# Reading the interface between a nanobody and a Prosthecochloris protein

The target was a NirD/YgiW/YdeI family stress tolerance protein from Prosthecochloris.

Target sequence: MKKKIISSGIGIILLTWVVDVNAEYTGPVYTSSDISTVEVVKTMKDDVPVVLRGRVIGQLRDEHYLFHDSSGEIDIEIDRHVWLNVDDVDQDTFVTIYGEVEREKGSVSVEVYRIEVNASGKAGGSQ

Starting nanobody (VHH), numbered sequentially along the chain: DVQLQASGGGSVQAGGSLRLSCVASQNISSMLLLGWYRQVPGSQRERVALIIYGVIIYAGSVEGRFTISRDNAKNSIYLQMNNLKPEDSAVYYCRAYSSSVYWGQGTQVTVSS

Predicted complex (target, then binder):
Amino acid sequence: MKKKIISSGIGIILLTWVVDVNAEYTGPVYTSSDISTVEVVKTMKDDVPVVLRGRVIGQLRDEHYLFHDSSGEIDIEIDRHVWLNVDDVDQDTFVTIYGEVEREKGSVSVEVYRIEVNASGKAGGSQ
Amino acid sequence: DVQLQASGGGSVQAGGSLRLSCVASQNISSMLLLGWYRQVPGSQRERVALIIYGVIIYAGSVEGRFTISRDNAKNSIYLQMNNLKPEDSAVYYCRAYSSSVYWGQGTQVTVSS
């Protein structure tokens, strides 16, 4: 499998405690289809993990914000502690959010666990 | 139809360490979420540590003390718990998601002061 690594025999032997074969990427493999859209998220079951890319375009109420992508808008819940490790975000900042679908009495939202500002995203003031 | 077997719980004094393990019956390399939750009797189950779409996320109360990891070759997820406190006492559950949500059986962690 990994022929170039085999030529470094002693080094490979010292690493066999972790991996018994020639190393290649063995971590998780994600495709572009793993990133959802707001439209698709609205059809998902409760507690489904999701990743969305878009912008937080306004605050609806305490800890609730309106998230926007090319497919629509959805209510997202962002607790105060999630903001503590995030650079300033405003309505023009492009972000990736990680979370889970939350369904209550006919409404759908996303409980956000993490916000990441994309490399091309705009840094803004924290509110 | 994914089965998760959690182990490694036990009793330890405050400041001590434990390592939890969870073995899956199927390949975990493509799972979208892997993680650890805990529950104190009478309370709702709370998130402890997740790997979600490859990103590691901790609850604030355990960050810096707990470390989640995975070993895809062994279909296993781990939780290294250092500097344990009495408030960490709970039943710990592992969780996975692929096309459905799966839960492991709990393993008890008891931290005495």

Nothing was measured at the bench: every structure and outcome here came from computational prediction.

## CDR3 and CDR2 against the target's strands

The first mutation, p.Tyr97Gln, replaced a CDR3 tyrosine that lay against target Val48 and Pro49. The variant's predicted affinity decreased sharply. It could not be placed on the target with confidence, so its contacts were unknown. Valine and proline offer a nonpolar surface, which a flat aromatic ring probably covered better than a flexible, polar glutamine could.

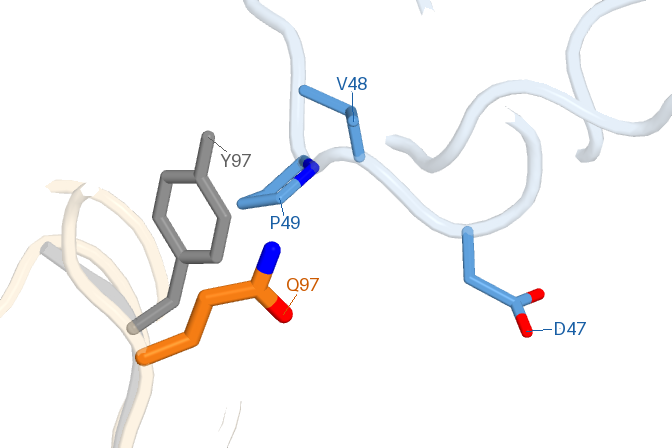
The p.Tyr97Gln site with target Asp47, Val48 and Pro49; in close-ups, the old side chain is gray, the new one orange and target residues blue. In every panel, a dashed line is a polar contact in that particular model; the description keeps to bonds found in a majority of the models.

Next came p.Tyr53Phe/p.Arg95Asn. In CDR2, Tyr53 touched target Tyr30, Asp34, Pro49, Val50, Val51 and Tyr98, and hydrogen-bonded to the Pro49 backbone. In CDR3, Arg95 formed a salt bridge with target Glu100 and a hydrogen bond to the backbone of target Asp47. The computed verdict was strongly detrimental, and no reliable pose emerged. Phenylalanine lacks the hydroxyl, and asparagine lacks arginine's charge and reach; either loss could have been responsible.

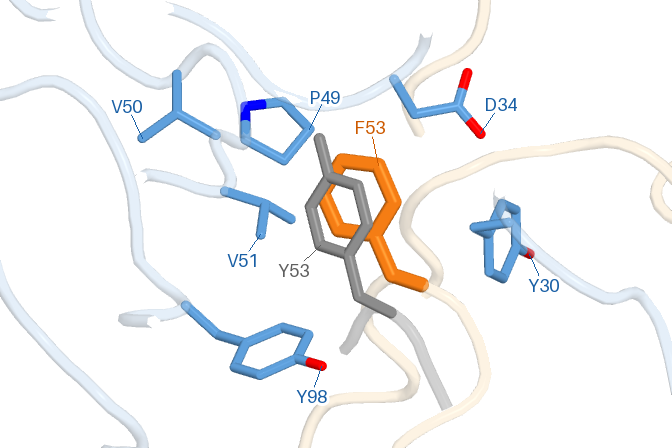
The p.Tyr53Phe site with target Tyr30, Asp34, Pro49, Val50, Val51 and Tyr98.

The mutation p.Ile57Val shortened a CDR2 side chain resting on target Tyr113 and Arg114. Introducing it increased the binder's predicted affinity, and it was carried forward. Val57 kept both partners, while binder Ile56 lost its backbone hydrogen bond to target Arg114. The smaller branched side chain apparently sufficed here, although the contacts did not explain the gain.

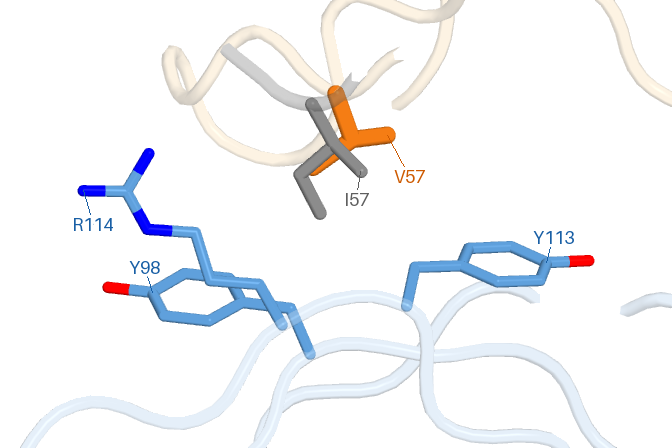
The p.Ile57Val site with target Tyr98, Tyr113 and Arg114.

## CDR1 and the surface around target Pro49

In CDR1, p.Met31Phe/p.Leu33Ile changed a methionine that grazed target Tyr30 and a leucine that sat against target Pro49 and Glu100. This variant was predicted to bind far less tightly than the best design so far. Its position on the target was uncertain. A rigid ring at 31, or branching closer to the backbone at 33, may have spoiled the fit.

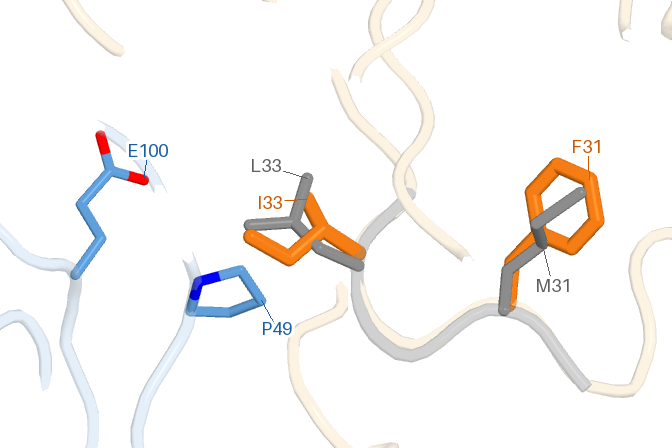
The p.Met31Phe/p.Leu33Ile sites with target Pro49 and Glu100.

With p.Leu33Trp, the same leucine beside target Pro49 and Glu100 was changed alone. Relative to the best design so far, modelled affinity was greatly lowered. No dependable complex was obtained. A plausible reading is that the space filled by leucine could not accommodate tryptophan's much larger double ring.

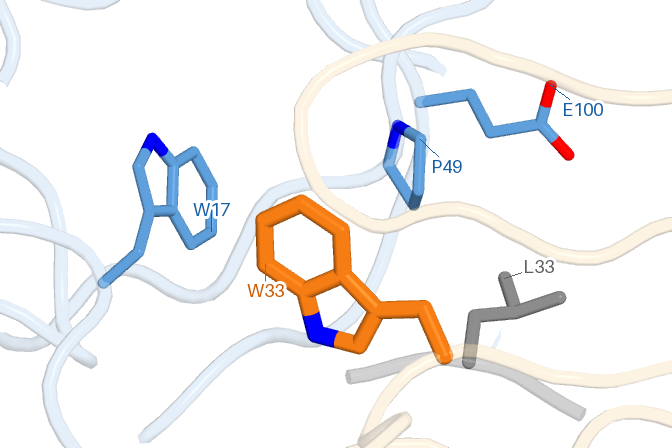
The p.Leu33Trp site with target Trp17, Pro49 and Glu100.

The pair p.Leu32Met/p.Tyr53Trp altered Leu32, which only brushed target Tyr30 and Pro49, and Tyr53, which lay between the target's helical Asp34 and its strands. The prediction suggested much weaker binding than for the best design so far, and gave no trustworthy pose. Tryptophan is aromatic, but bulkier than tyrosine and donates its hydrogen bond from a different position. That mismatch may have mattered, though an effect of Met32 could not be excluded.

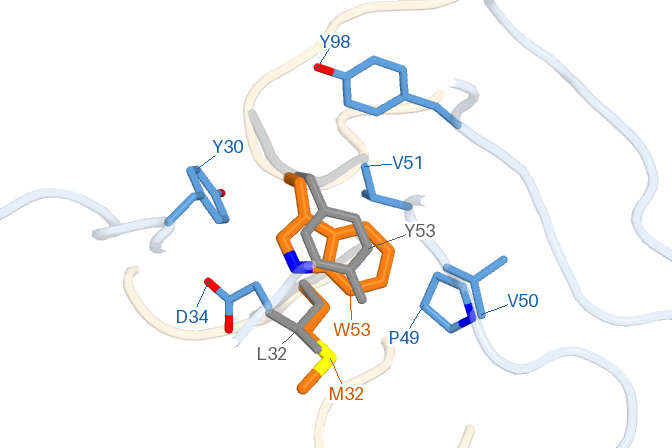
The p.Leu32Met/p.Tyr53Trp variant laid onto the earlier design's pose, with target Tyr30, Asp34, Pro49, Val50, Val51 and Tyr98.

## CDR3 and the neighbouring loops

The mutation p.Ser99Gly removed a CDR3 side chain that had no stable contact with the target. Predicted affinity increased, and Gly99 joined Val57 in the best design so far. Glycine made no lasting contact either. Elsewhere, binder Ile52 gained contact with target Tyr113, binder Tyr37 lost a hydrogen bond to target Glu100, and binder Tyr53 lost touch with target Tyr30. These changes gave no clear explanation, but glycine's backbone freedom may have helped the loop settle.

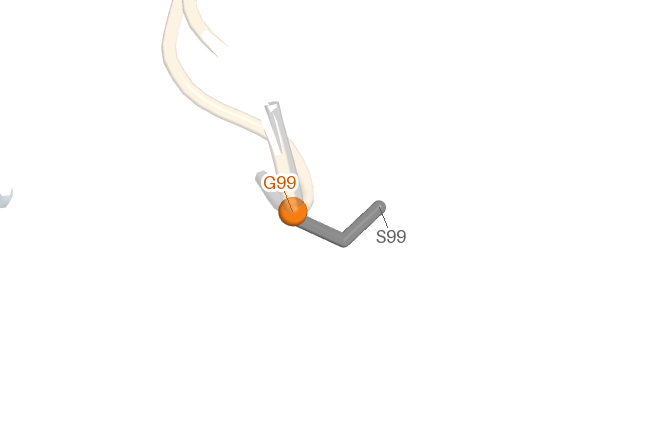
The p.Ser99Gly site, with no target residue near enough to draw.

In p.Gly54Leu/p.Arg95His, a CDR2 glycine without a steady partner was changed along with the arginine that held target Asp47 and Glu100. The model judged the pair highly detrimental, and the binding geometry was unresolved. Histidine is short and mostly uncharged at neutral pH, making it an unlikely substitute in the salt bridge. Leucine could also have strained CDR2.

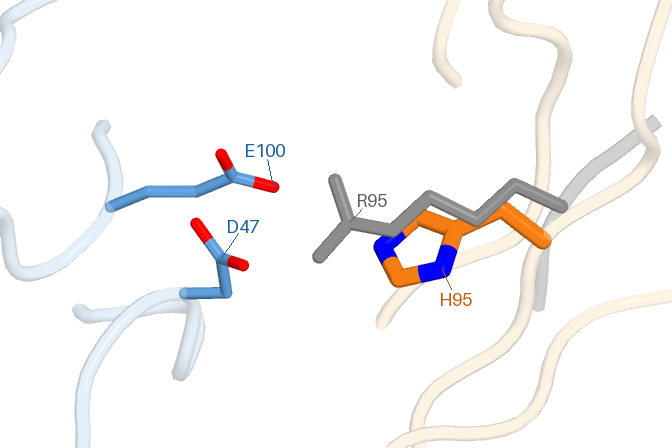
The p.Arg95His site with target Asp47 and Glu100.

The variant p.Leu32Ser/p.Val101Asn made two hydrophobic binder positions polar. Leu32 by then rested on target Pro49, while Val101 in CDR3 only skimmed target Asp47. Introducing the pair increased predicted affinity, and both mutations were kept. Ser32 had only faint contact with target Pro49, whereas Asn101 hydrogen-bonded to the backbone of target Asp47. The new bond was a plausible source of the gain, but neither mutation was tried alone.

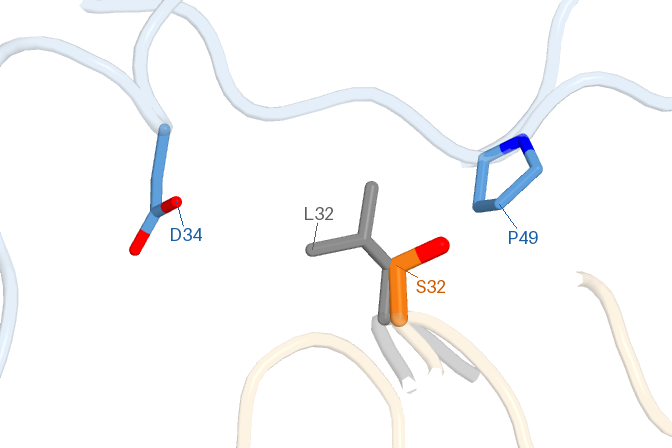
The p.Leu32Ser site with target Asp34 and Pro49.

Then p.Arg95Gly removed the side chain linking CDR3 to target Asp47 and Glu100, with no accompanying mutation. This variant was expected to bind far less tightly than the best design so far. Gly95 made no persistent contact. The binder's framework Arg47 gained a salt bridge with target Glu100 and a hydrogen bond to target Tyr113, apparently without making up the loss. This suggested that the placement of the positive charge mattered, perhaps along with the backbone bond.

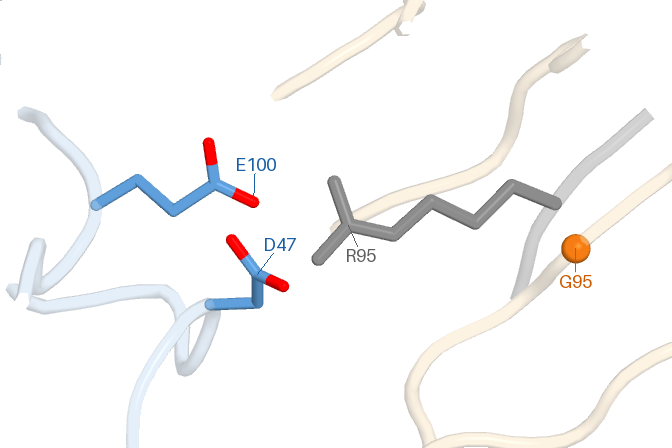
The p.Arg95Gly site with target Asp47 and Glu100.

## Across the target face, from Asp34 to Tyr113

The pair p.Leu33Asn/p.Val57Tyr replaced the leucine on target Pro49 and Glu100 and the valine on target Tyr113 and Arg114. Compared with the best design so far, computed affinity was markedly lowered. The pose shifted, with Asn33 keeping only target Pro49 and Tyr57 only target Tyr113.

Binder Ser32 now touched target Tyr30, binder Tyr37 hydrogen-bonded to target Glu100, and binder Arg45 formed a salt bridge with target Asp47. However, binder Ile52 left target Pro49 and Gly99, and binder Arg47 left target Tyr113. The added polar bonds seemingly could not replace the original packing.

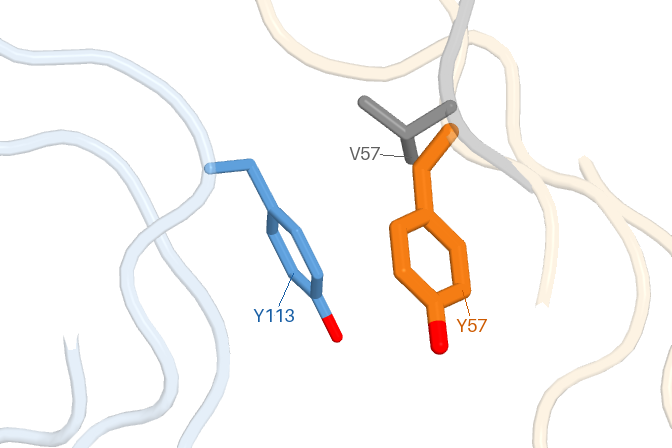
The p.Val57Tyr site with target Tyr113, the old binder laid onto the new pose.

With p.Tyr53Arg, a charged chain replaced the ring that contacted target Asp34, Pro49, Val50, Val51 and Tyr98. In the model, this variant appeared to bind much less strongly than the best design so far. Of those partners, Arg53 retained only Asp34 and Val51, and the backbone hydrogen bond was gone. Binder Ile52 traded target Pro49 for Tyr98, while binder Leu33 and Tyr97 lost target Glu100 and Val48, respectively. Despite the nearby aspartate, this largely nonpolar site seemed to suit tyrosine better than a positive charge.

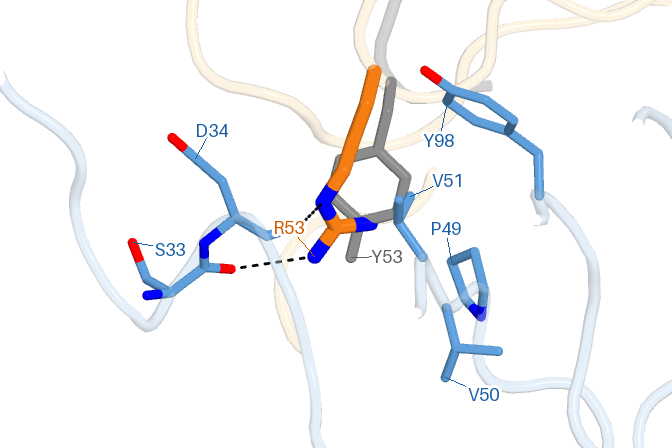
The p.Tyr53Arg site with target Ser33, Asp34, Pro49, Val50, Val51 and Tyr98.

The opposite exchange, p.Arg95Tyr, put a ring where arginine had bonded to target Asp47 and Glu100. Predicted affinity decreased steeply, and no convincing arrangement was found. Tyrosine is large and can donate a hydrogen bond, but it cannot form a salt bridge, which probably counted against it.

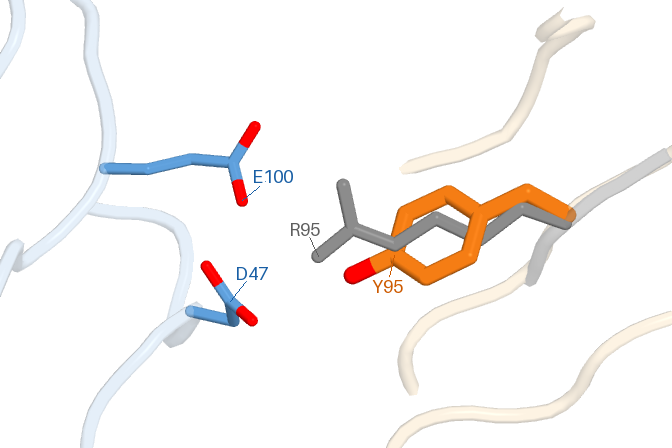
The p.Arg95Tyr variant laid onto the earlier design's pose, with target Asp47 and Glu100.

In p.Ile52Arg/p.Arg95Lys, the CDR2 isoleucine covering target Pro49 and Gly99 was changed together with the arginine facing target Asp47 and Glu100. The predicted effect was severely detrimental, and the new contacts could not be assigned. Lysine preserved the charge but may not have bridged both partners, while Arg52 may have forced a charge into a close, nonpolar contact. Whether lysine alone would have been tolerated remained open.

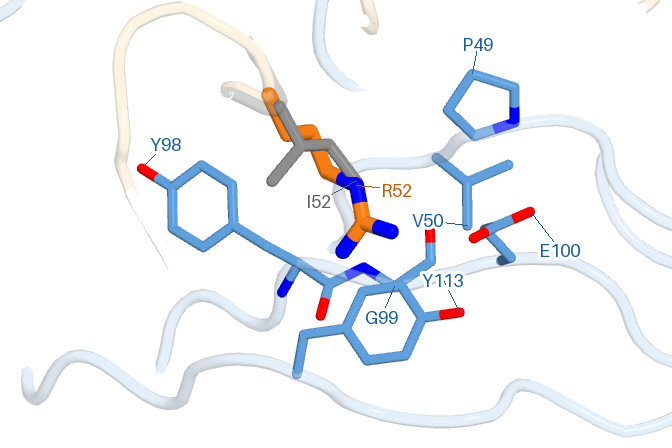
The p.Ile52Arg site, with the variant laid onto the earlier design's pose, beside target Pro49, Val50, Tyr98, Gly99, Glu100 and Tyr113.

The mutation p.Ile28Val trimmed a CDR1 residue that had no regular partner on the target. Introducing it left predicted affinity essentially unchanged, and it was not kept. Val28 likewise made no stable contact, although binder Ile52 picked up target Tyr98. A small change outside the contact surface presumably had little to act on.

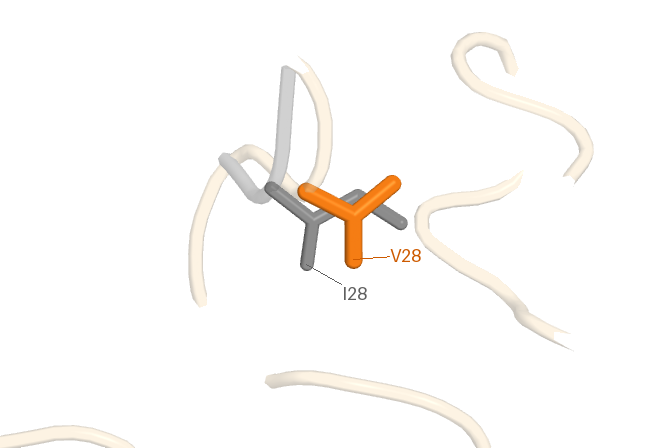
The p.Ile28Val site, with no target residue within drawing distance.

The pair p.Tyr53Met/p.Tyr97Phe changed the tyrosine bonded to the backbone of target Pro49 and the tyrosine lying over target Val48 and Pro49. This variant was computed to bind far less tightly than the best design so far. Phe97 preserved its packing. Met53 still touched target Asp34, Val51 and Tyr98, but lost Pro49, Val50 and the hydrogen bond. The contacts pointed to position 53, although the mutations were not separated.

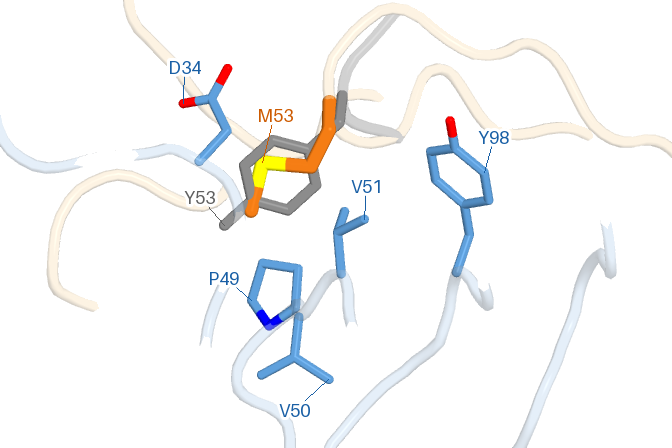
The p.Tyr53Met site with target Asp34, Pro49, Val50, Val51 and Tyr98.

The variant p.Leu33Trp/p.Arg95Tyr combined two earlier mutations, replacing the leucine against target Pro49 and Glu100 and the arginine bonded to target Asp47 and Glu100. Relative to the best design so far, predicted affinity was greatly lowered, and no pose could be trusted. Each mutation had fared badly alone, and nothing suggested that one compensated for the other.

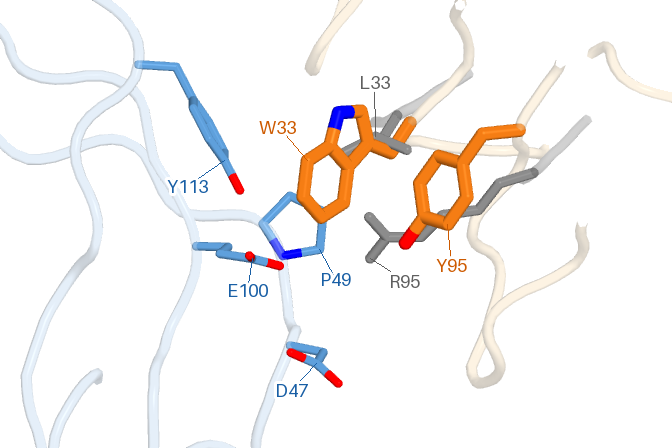
The p.Leu33Trp/p.Arg95Tyr sites with target Asp47, Pro49, Glu100 and Tyr113.

## The whole interface

The best design overall carried p.Leu32Ser/p.Ile57Val/p.Ser99Gly/p.Val101Asn and was predicted to bind far better than the starting nanobody. Its interface was modelled with confidence and again included the backbone hydrogen bond from binder Ile56 to target Arg114.

Final sequence: DVQLQASGGGSVQAGGSLRLSCVASQNISSMSLLGWYRQVPGSQRERVALIIYGVIVYAGSVEGRFTISRDNAKNSIYLQMNNLKPEDSAVYYCRAYSGSNYWGQGTQVTVSS

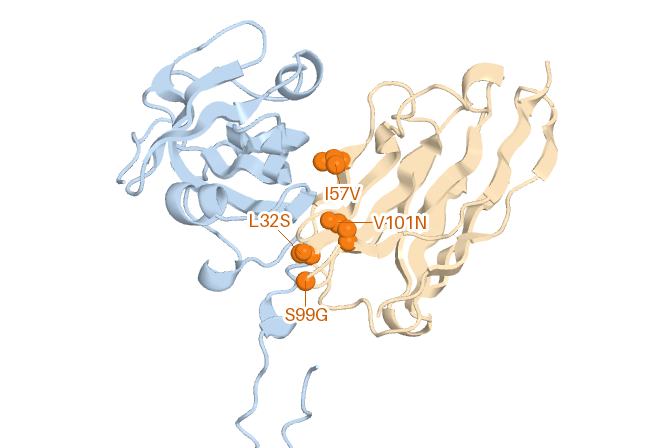
The final complex, with the target pale blue, the binder pale orange and side chains that differ from the start as orange spheres.

The predictions favored keeping a core of binder residues around target Pro49 and Glu100. Tyr53 supplied a ring and a hydrogen bond to the target backbone, Tyr97 an aromatic cover for target Val48 and Pro49, and Leu33 a medium-sized aliphatic side chain. Arg95 provided a long, positive side chain reaching both target Glu100 and the Asp47 backbone. Binder Arg47, Leu50, Ile52 and Val55 completed the packing on the target's strands, though none was mutated alone.

Around that core, the predictions favored modest changes: valine at 57 against target Tyr113 and Arg114, glycine at 99, and serine at 32 together with a hydrogen-bonding asparagine at 101. They argued against tryptophan's bulk at 33, glutamine in place of the ring at 97, and giving up Tyr53 or Arg95, since every variant that replaced either was predicted to bind far more weakly.